# Designing a minibinder for a Paracoccaceae phage tail protein

The starting design is an 86-residue minibinder directed at a phage tail protein from Paracoccaceae.

Target sequence: MKFVLVQSPTVWWPVTVRVPDDATPGKMSEQKLKVQFVIRDRDQTLDRQEEYAALETERERLAFEEDDMVSIIRGWDGVVDGNGNPVPFSEEMLRAAWKKAWFRLGVNLALQEILLGKEAQTGN

Starting binder sequence: MSEEEEEEINELWEEAEEEVKEKKEEAKKTGEPAEITVKDPKGILLAEIHIFPEGSDIEAEVVLNLFRSNLISPENLRRLIRALRQ

All structures and outcomes here come from computational predictions of the interface, not from measurements.

The binder's third strand lies across target L105, L109 and Q112, and makes backbone hydrogen bonds to target N108, Q112 and T122. The following loop rests on the target's helices, with binder F67 among target Y52, F64, E65 and D68. The binder's second helix covers target E119, A120 and T122. Each round makes replacements in the baseline, the best design so far.

## Round 1: E61A+N70H

The computed effect of E61A+N70H is positive for binding. On the third strand, A61 keeps the contact with target L109, while loop residue H70 packs on target Q49 as the asparagine did. Removing a charge from beside a leucine plausibly helps, though neither replacement is tested alone. Binder P33, H50 and F52 gain contacts, and L64 loses some. This variant becomes the baseline.

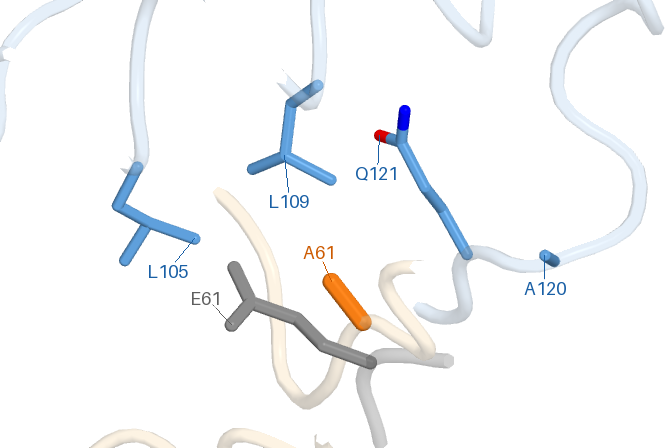
E61A near target L105, L109, A120 and Q121, with the old side chain gray, the new one orange and target residues blue. Throughout, dashed lines are the polar contacts of just the one model drawn; the description keeps to bonds found in a majority of the models.

## Round 2: G31D+P53S+E59W

G31D+P53S+E59W seems to diminish predicted affinity sharply. Loop residue P53 lay against target M28, a contact serine cannot hold here, and D31 finds no steady partner. On the third strand, W59 meets target R18 but gives up the backbone pairing with target T122, which may be the larger cost. The baseline stays.

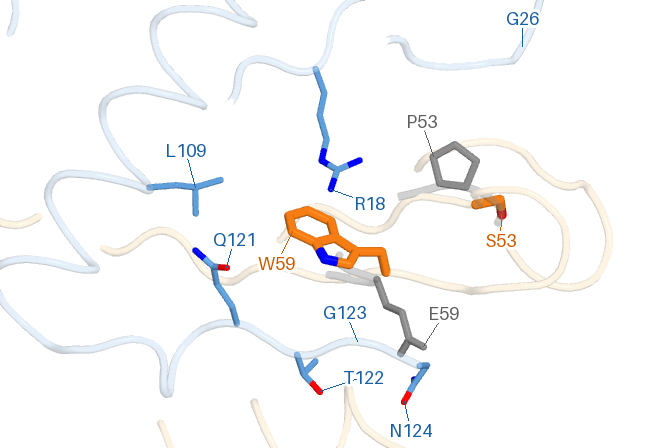
E59W and P53S with target R18, G26, L109 and Q121 to N124.

## Round 3: V62I+V63N

After V62I+V63N, the binder is expected to match the baseline in affinity. I62 retains the hydrogen bonds to target Q112 and A120, which use its backbone and so can survive a side-chain change. N63 packs on target L105, whereas valine touched L109. Neither replacement is kept.

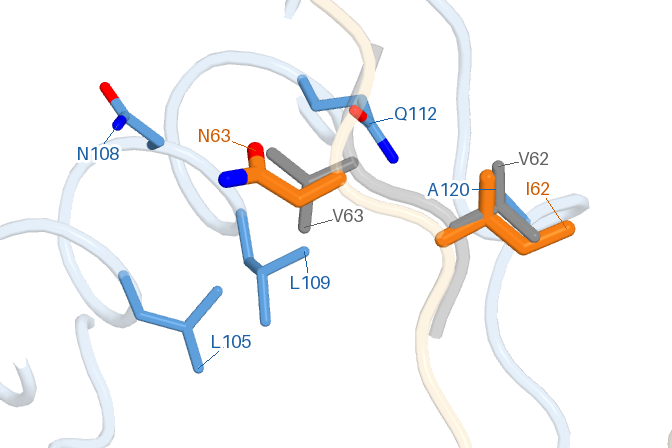
V63N and V62I with target L105, N108, L109, Q112 and A120.

## Round 4: D57L+A60L+F67N

Variant D57L+A60L+F67N is modelled as a severely compromised binder, with no reliable placement on the target. It removes the loop carboxylate that pairs with target R18, enlarges the alanine beside target T122, and takes the aromatic ring from its site around target Y52 and F64. Any of these could be responsible, and all are dropped.

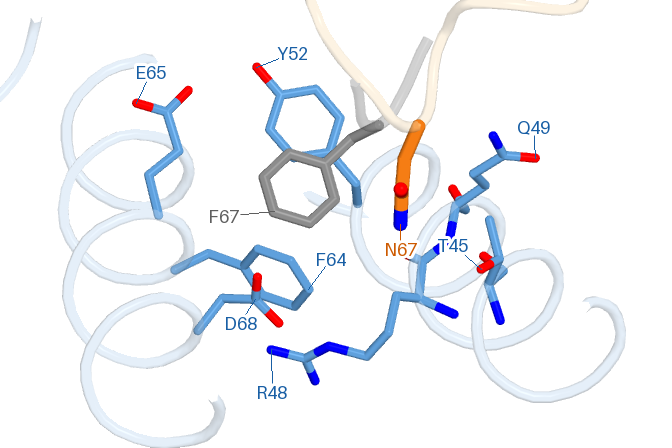
F67N laid onto the earlier pose, with target T45, R48, Q49, Y52, F64, E65 and D68.

## Round 5: I44V+A60L

The I44V+A60L variant is predicted to bind far more weakly than the baseline. V44 preserves the loop contact with target R61. L60, however, only grazes target T122, where alanine made backbone hydrogen bonds, and binder E59 and V62 lose their pairing with target T122 and A120. Leucine may be too bulky for the two backbones to lie together. The baseline is unchanged.

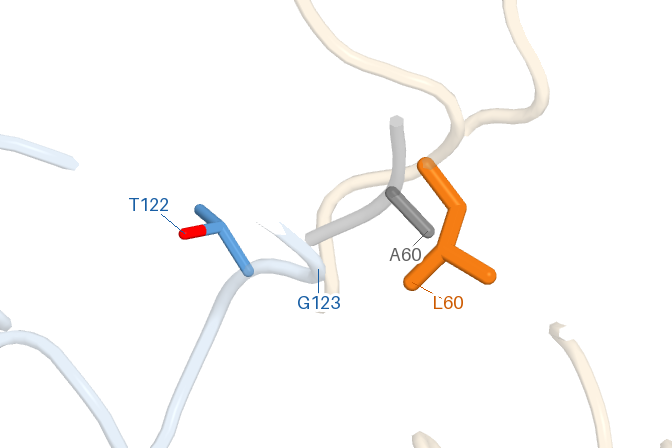
A60L with target T122 and G123.

## Round 6: I49V+V63N+S69M

Against the target, the I49V+V63N+S69M form is predicted to perform better than the baseline. Loop residue S69 only brushed target Q49, whereas the longer, nonpolar methionine packs on target L116. N63 again meets target L105, and position 49 on the second strand has no steady contact either way. Since V63N was part of a neutral pair in round 3, M69 is a plausible but unproven source of the gain. All three carry forward.

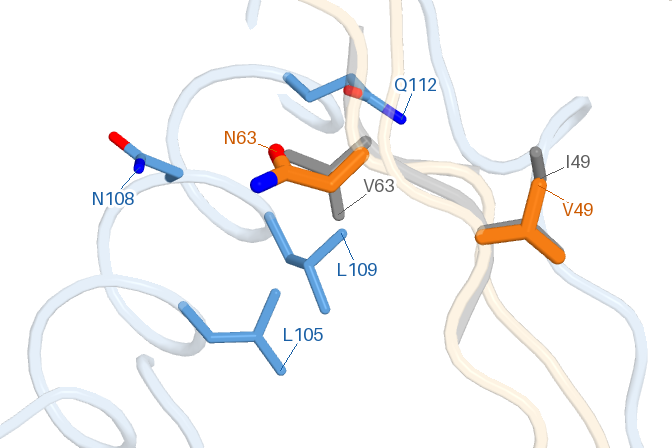
V63N and I49V with target L105, N108, L109 and Q112.

## Round 7: E54V+D57E+A61S

E54V+D57E+A61S computes as negative for binding relative to the baseline. D57 formed a salt bridge with target R18 and a backbone hydrogen bond to target E30. Glutamate has the same charge but holds neither, suggesting that length matters in this loop, and binder E59 takes over the salt bridge. S61 still touches target L109, while V54 loses only a marginal contact. None is kept.

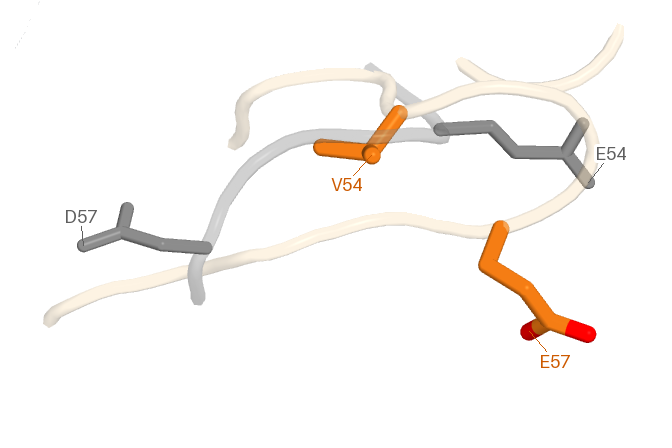
D57E and E54V, with the old binder laid onto the new pose and no target residue close enough to draw.

## Round 8: F52Y+E54K

F52Y+E54K seems to leave predicted affinity intact. On the second strand, tyrosine packs on target R18 and M28 as phenylalanine did. K54 reaches the backbone of target P25 and lies along target G26 and K27, but binder P33 loses contacts, perhaps offsetting this. The baseline stands.

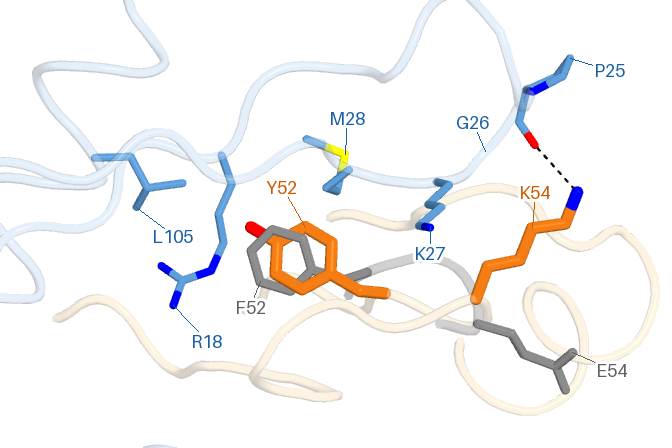
F52Y and E54K with target R18, P25 to M28 and L105.

## Round 9: W13F+P41K

After W13F+P41K, the binder is expected to gain affinity over the baseline. Neither position, one in the first helix and one in a loop, touches the target steadily before or after. Elsewhere, binder S56 gains a hydrogen bond to target E30, H70 one to target Q49, and D57 a salt bridge with target K32. The contacts do not explain how the replacements bring this about. Both enter the baseline.

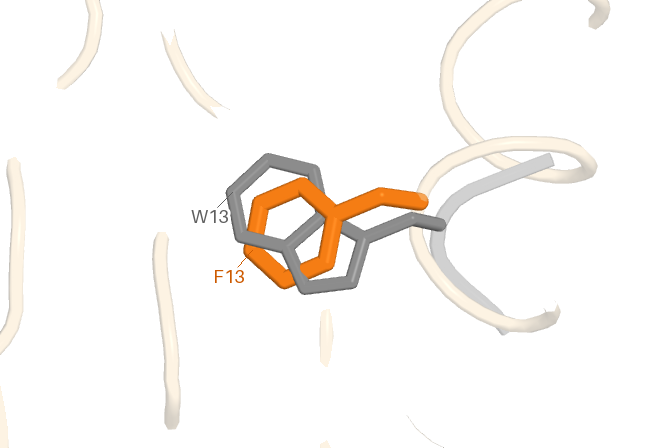
W13F, with no target residue close enough to draw.

## Round 10: I44D+E59Y+A60M

Variant I44D+E59Y+A60M behaves in the prediction as a much poorer binder, without a dependable pose. Aspartate replaces the nonpolar side chain against target R61, and larger residues occupy both strand positions that paired with target T122. Crowding there would fit rounds 2 and 5. The variant is set aside.

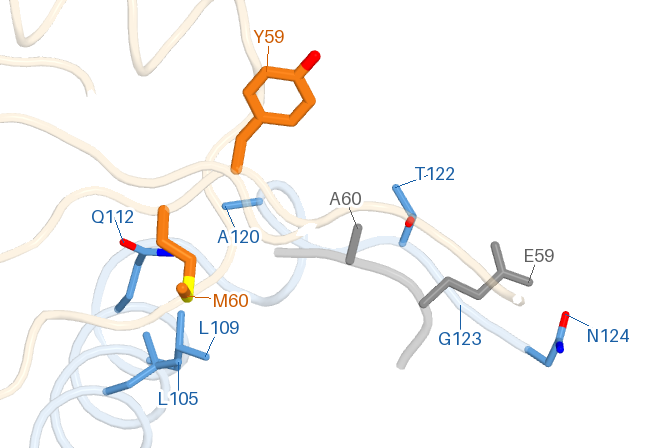
E59Y and A60M laid onto the earlier pose, with target L105, L109, Q112, A120 and T122 to N124.

## Round 11: A60N+F67Q+L77N

The A60N+F67Q+L77N variant is expected to bind much more weakly than the baseline, and its position on the target is uncertain. Amides replace the alanine at target T122, the ring near target Y52 and F64, and the second-helix leucine on target E119 and A120. Lost nonpolar packing and crowding at position 60 are both plausible causes. The baseline is retained.

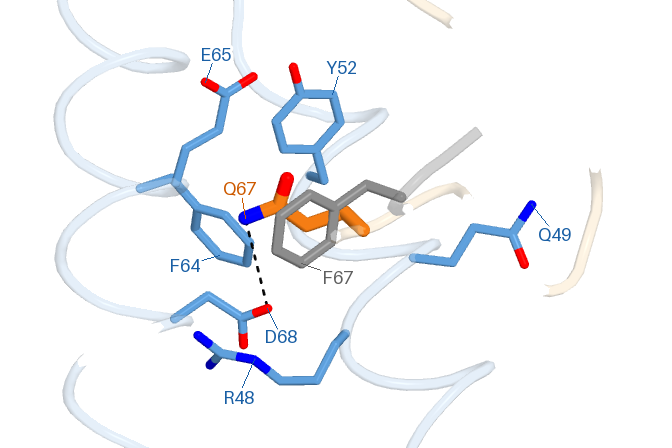
F67Q with target R48, Q49, Y52, F64, E65 and D68.

## Round 12: I58W+L84Q

The I58W+L84Q form performs worse than the baseline in the model. Loop residue I58 packed on target R18 and Q121. Tryptophan keeps R18 and reaches target L105 and L109, but its binder neighbors S56 and D57 lose polar bonds to target E30 and R18. On the second helix, Q84 gives up leucine's contact with target T122. The added packing apparently cannot repay these losses, and neither replacement is kept.

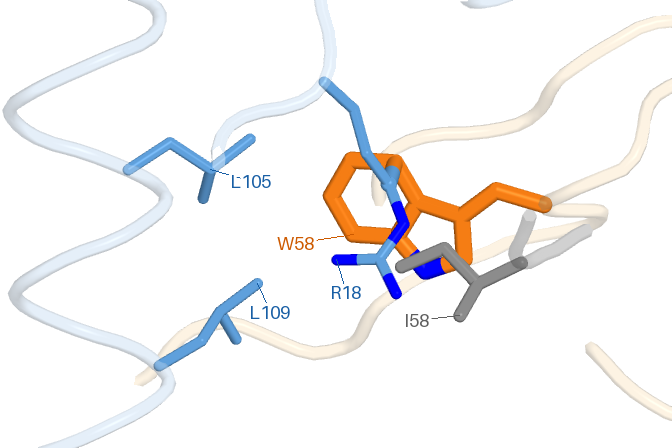
I58W with target R18, L105 and L109, the old binder laid onto the new pose.

## Round 13: D57E+A60I+H70F

The computed effect of D57E+A60I+H70F is strongly negative for binding. E57 loses the salt bridges to target R18 and K32 yet stays near the like-charged target E30. I60 pairs with target G123 instead of T122, suggesting that the strand has slipped. F70 still packs on target Q49, but its ring cannot make histidine's hydrogen bond. The baseline stays.

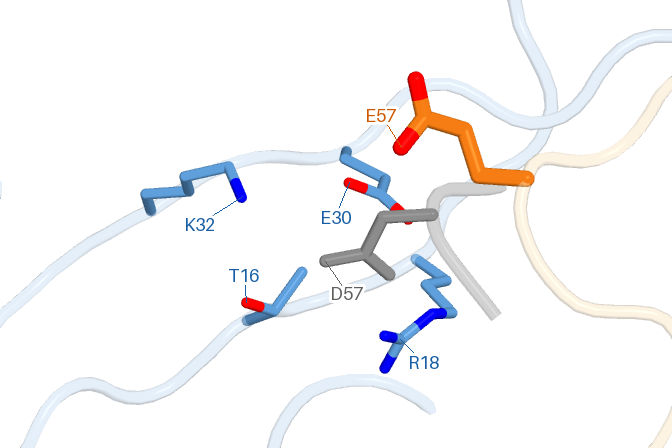
D57E with target T16, R18, E30 and K32.

## Round 14: S56I+E59L

S56I+E59L seems to cut predicted affinity greatly, leaving no trustworthy pose. Isoleucine lacks the hydroxyl with which S56 can bond to target R18 and E30. E59 paired with target T122 through its backbone, so any cost from leucine there is less easily explained. Both are discarded.

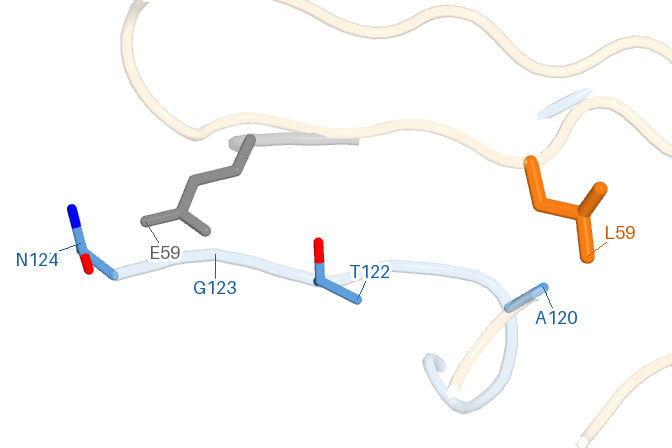
E59L laid onto the earlier pose, with target A120 and T122 to N124.

## Round 15: D57S+I58V+A61I

After D57S+I58V+A61I, the binder is predicted to lose affinity relative to the baseline. The pose shifts, and neither S57 nor V58 keeps a steady contact, although I61 still packs on target L109. Serine cannot replace aspartate's salt bridges to target R18 and K32, which probably loosens the loop. The baseline is unchanged.

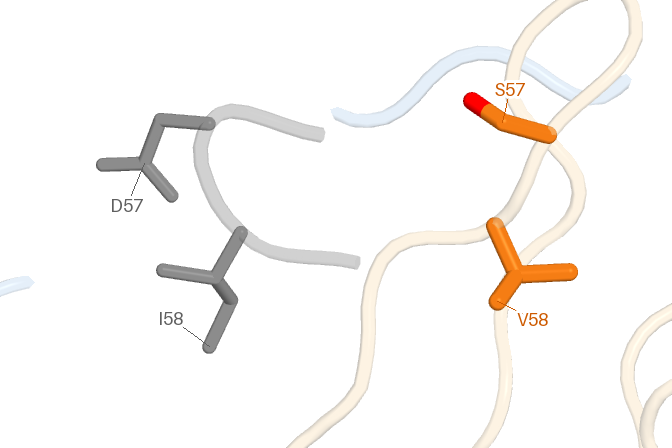
D57S and I58V, with the old binder laid onto the new pose and no target residue close enough to draw.

## Round 16: E54Q+R68H

Variant E54Q+R68H is modelled as a binder equivalent to the baseline. Q54 keeps the backbone pairing with target M28 and adds contacts with target P25 to K27, much as lysine did. Loop residue H68 only skims target Y52, where the longer arginine packed. These effects may cancel, and neither replacement is adopted.

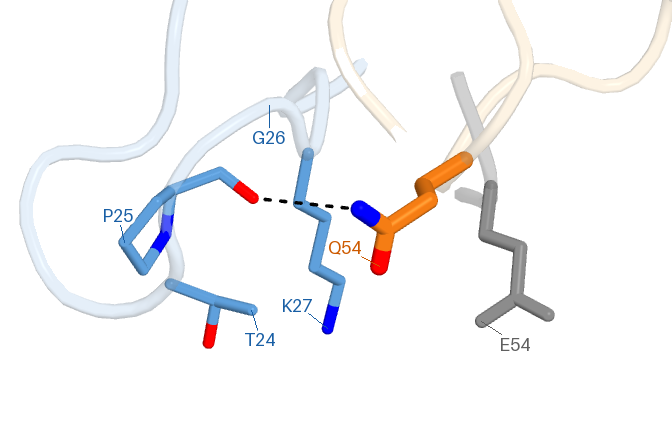
E54Q with target T24, P25, G26 and K27.

## Round 17: G55H+N65V

The G55H+N65V variant is predicted to bind far more weakly than the baseline, with no well-defined pose. G55 hardly touches target M28 and E30, but glycine may allow a loop shape that histidine resists. Valine cannot reproduce the side-chain hydrogen bond from binder N65 to target Y52. The baseline stands.

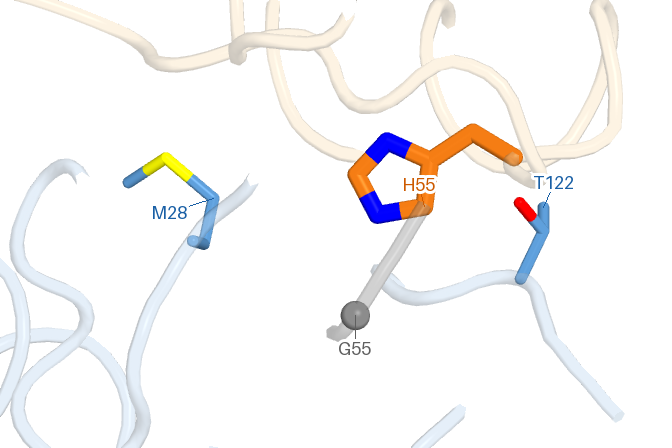
G55H laid onto the earlier pose, with target M28 and T122.

## Round 18: I58F+L64G

Against the target, the I58F+L64G form is expected to perform far worse than the baseline. The pose shifts, F58 loses isoleucine's packing on target R18 and Q121, and binder S56 and D57 again lose polar bonds. G64 gives up both packing and a backbone hydrogen bond at target Q112, perhaps because glycine makes the third strand too flexible. Neither is kept.

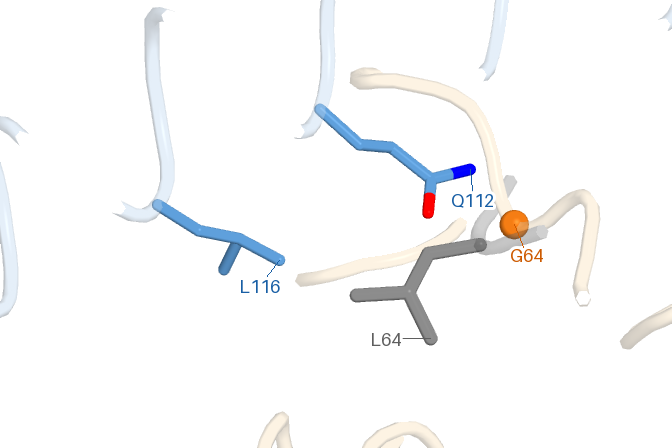
L64G with target Q112 and L116.

## Round 19: D57L+E59L+N65S

D57L+E59L+N65S computes as strongly negative for binding, and the binder cannot be placed reliably. L57 has no charge to offer target R18 and K32, L59 alters the strand beside target T122, and S65 may be too short to reach target Y52. Their shares cannot be separated, and all are dropped.

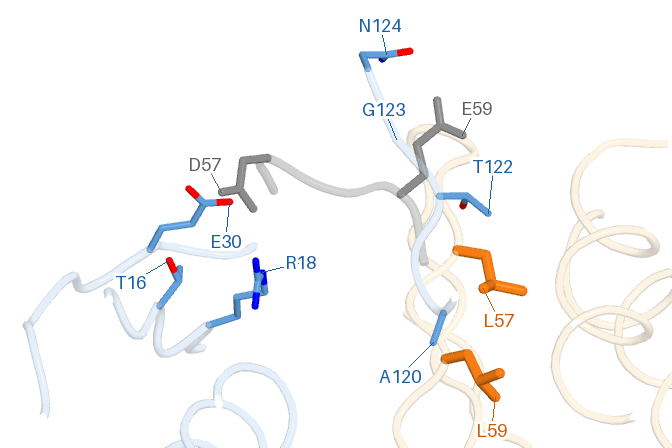
D57L and E59L laid onto the earlier pose, with target T16, R18, E30, A120 and T122 to N124.

## The resulting design

The best design is the round 9 variant, carrying W13F+P41K+I49V+E61A+V63N+S69M+N70H. It is predicted to bind far better than the start, with a confidently modelled interface.

Final binder sequence: MSEEEEEEINELFEEAEEEVKEKKEEAKKTGEPAEITVKDKKGILLAEVHIFPEGSDIEAAVNLNLFRMHLISPENLRRLIRALRQ

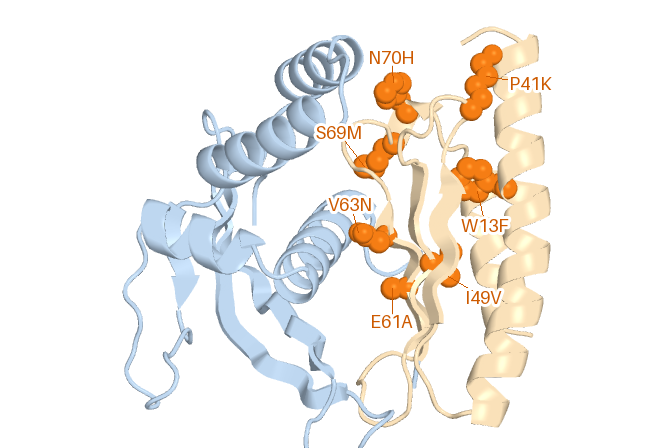
The final complex, target pale blue and binder pale orange, with side chains that differ from the start as orange spheres.

## What this target wants from a binder

The predictions favor a third strand, binder positions 59 to 64, whose backbone bonds to target Q112, A120 and T122. They favor E59, a small alanine at 60, alanine over glutamate at 61, and leucine at 64. Positions 62 and 63 appear more tolerant.

In the preceding loop, they favor G55, a hydroxyl at 56, aspartate at 57 for target R18 and K32, and isoleucine at 58. Position 54 accepts long polar side chains.

The following loop does best with an amide at 65 for target Y52, an aromatic ring at 67 near target Y52 and F64, methionine at 69 for target L116, and histidine at 70 for target Q49. Nonpolar L77 and L84 cover target E119, A120 and T122.

The predictions argue against enlarging A60, changing D57, I58 or E59, and putting polar residues in place of F67. Every replacement was tested alongside others, so these preferences are inferences. Overall, preserving the backbone pairing and the loop's salt bridges appears to matter more than adding bulk.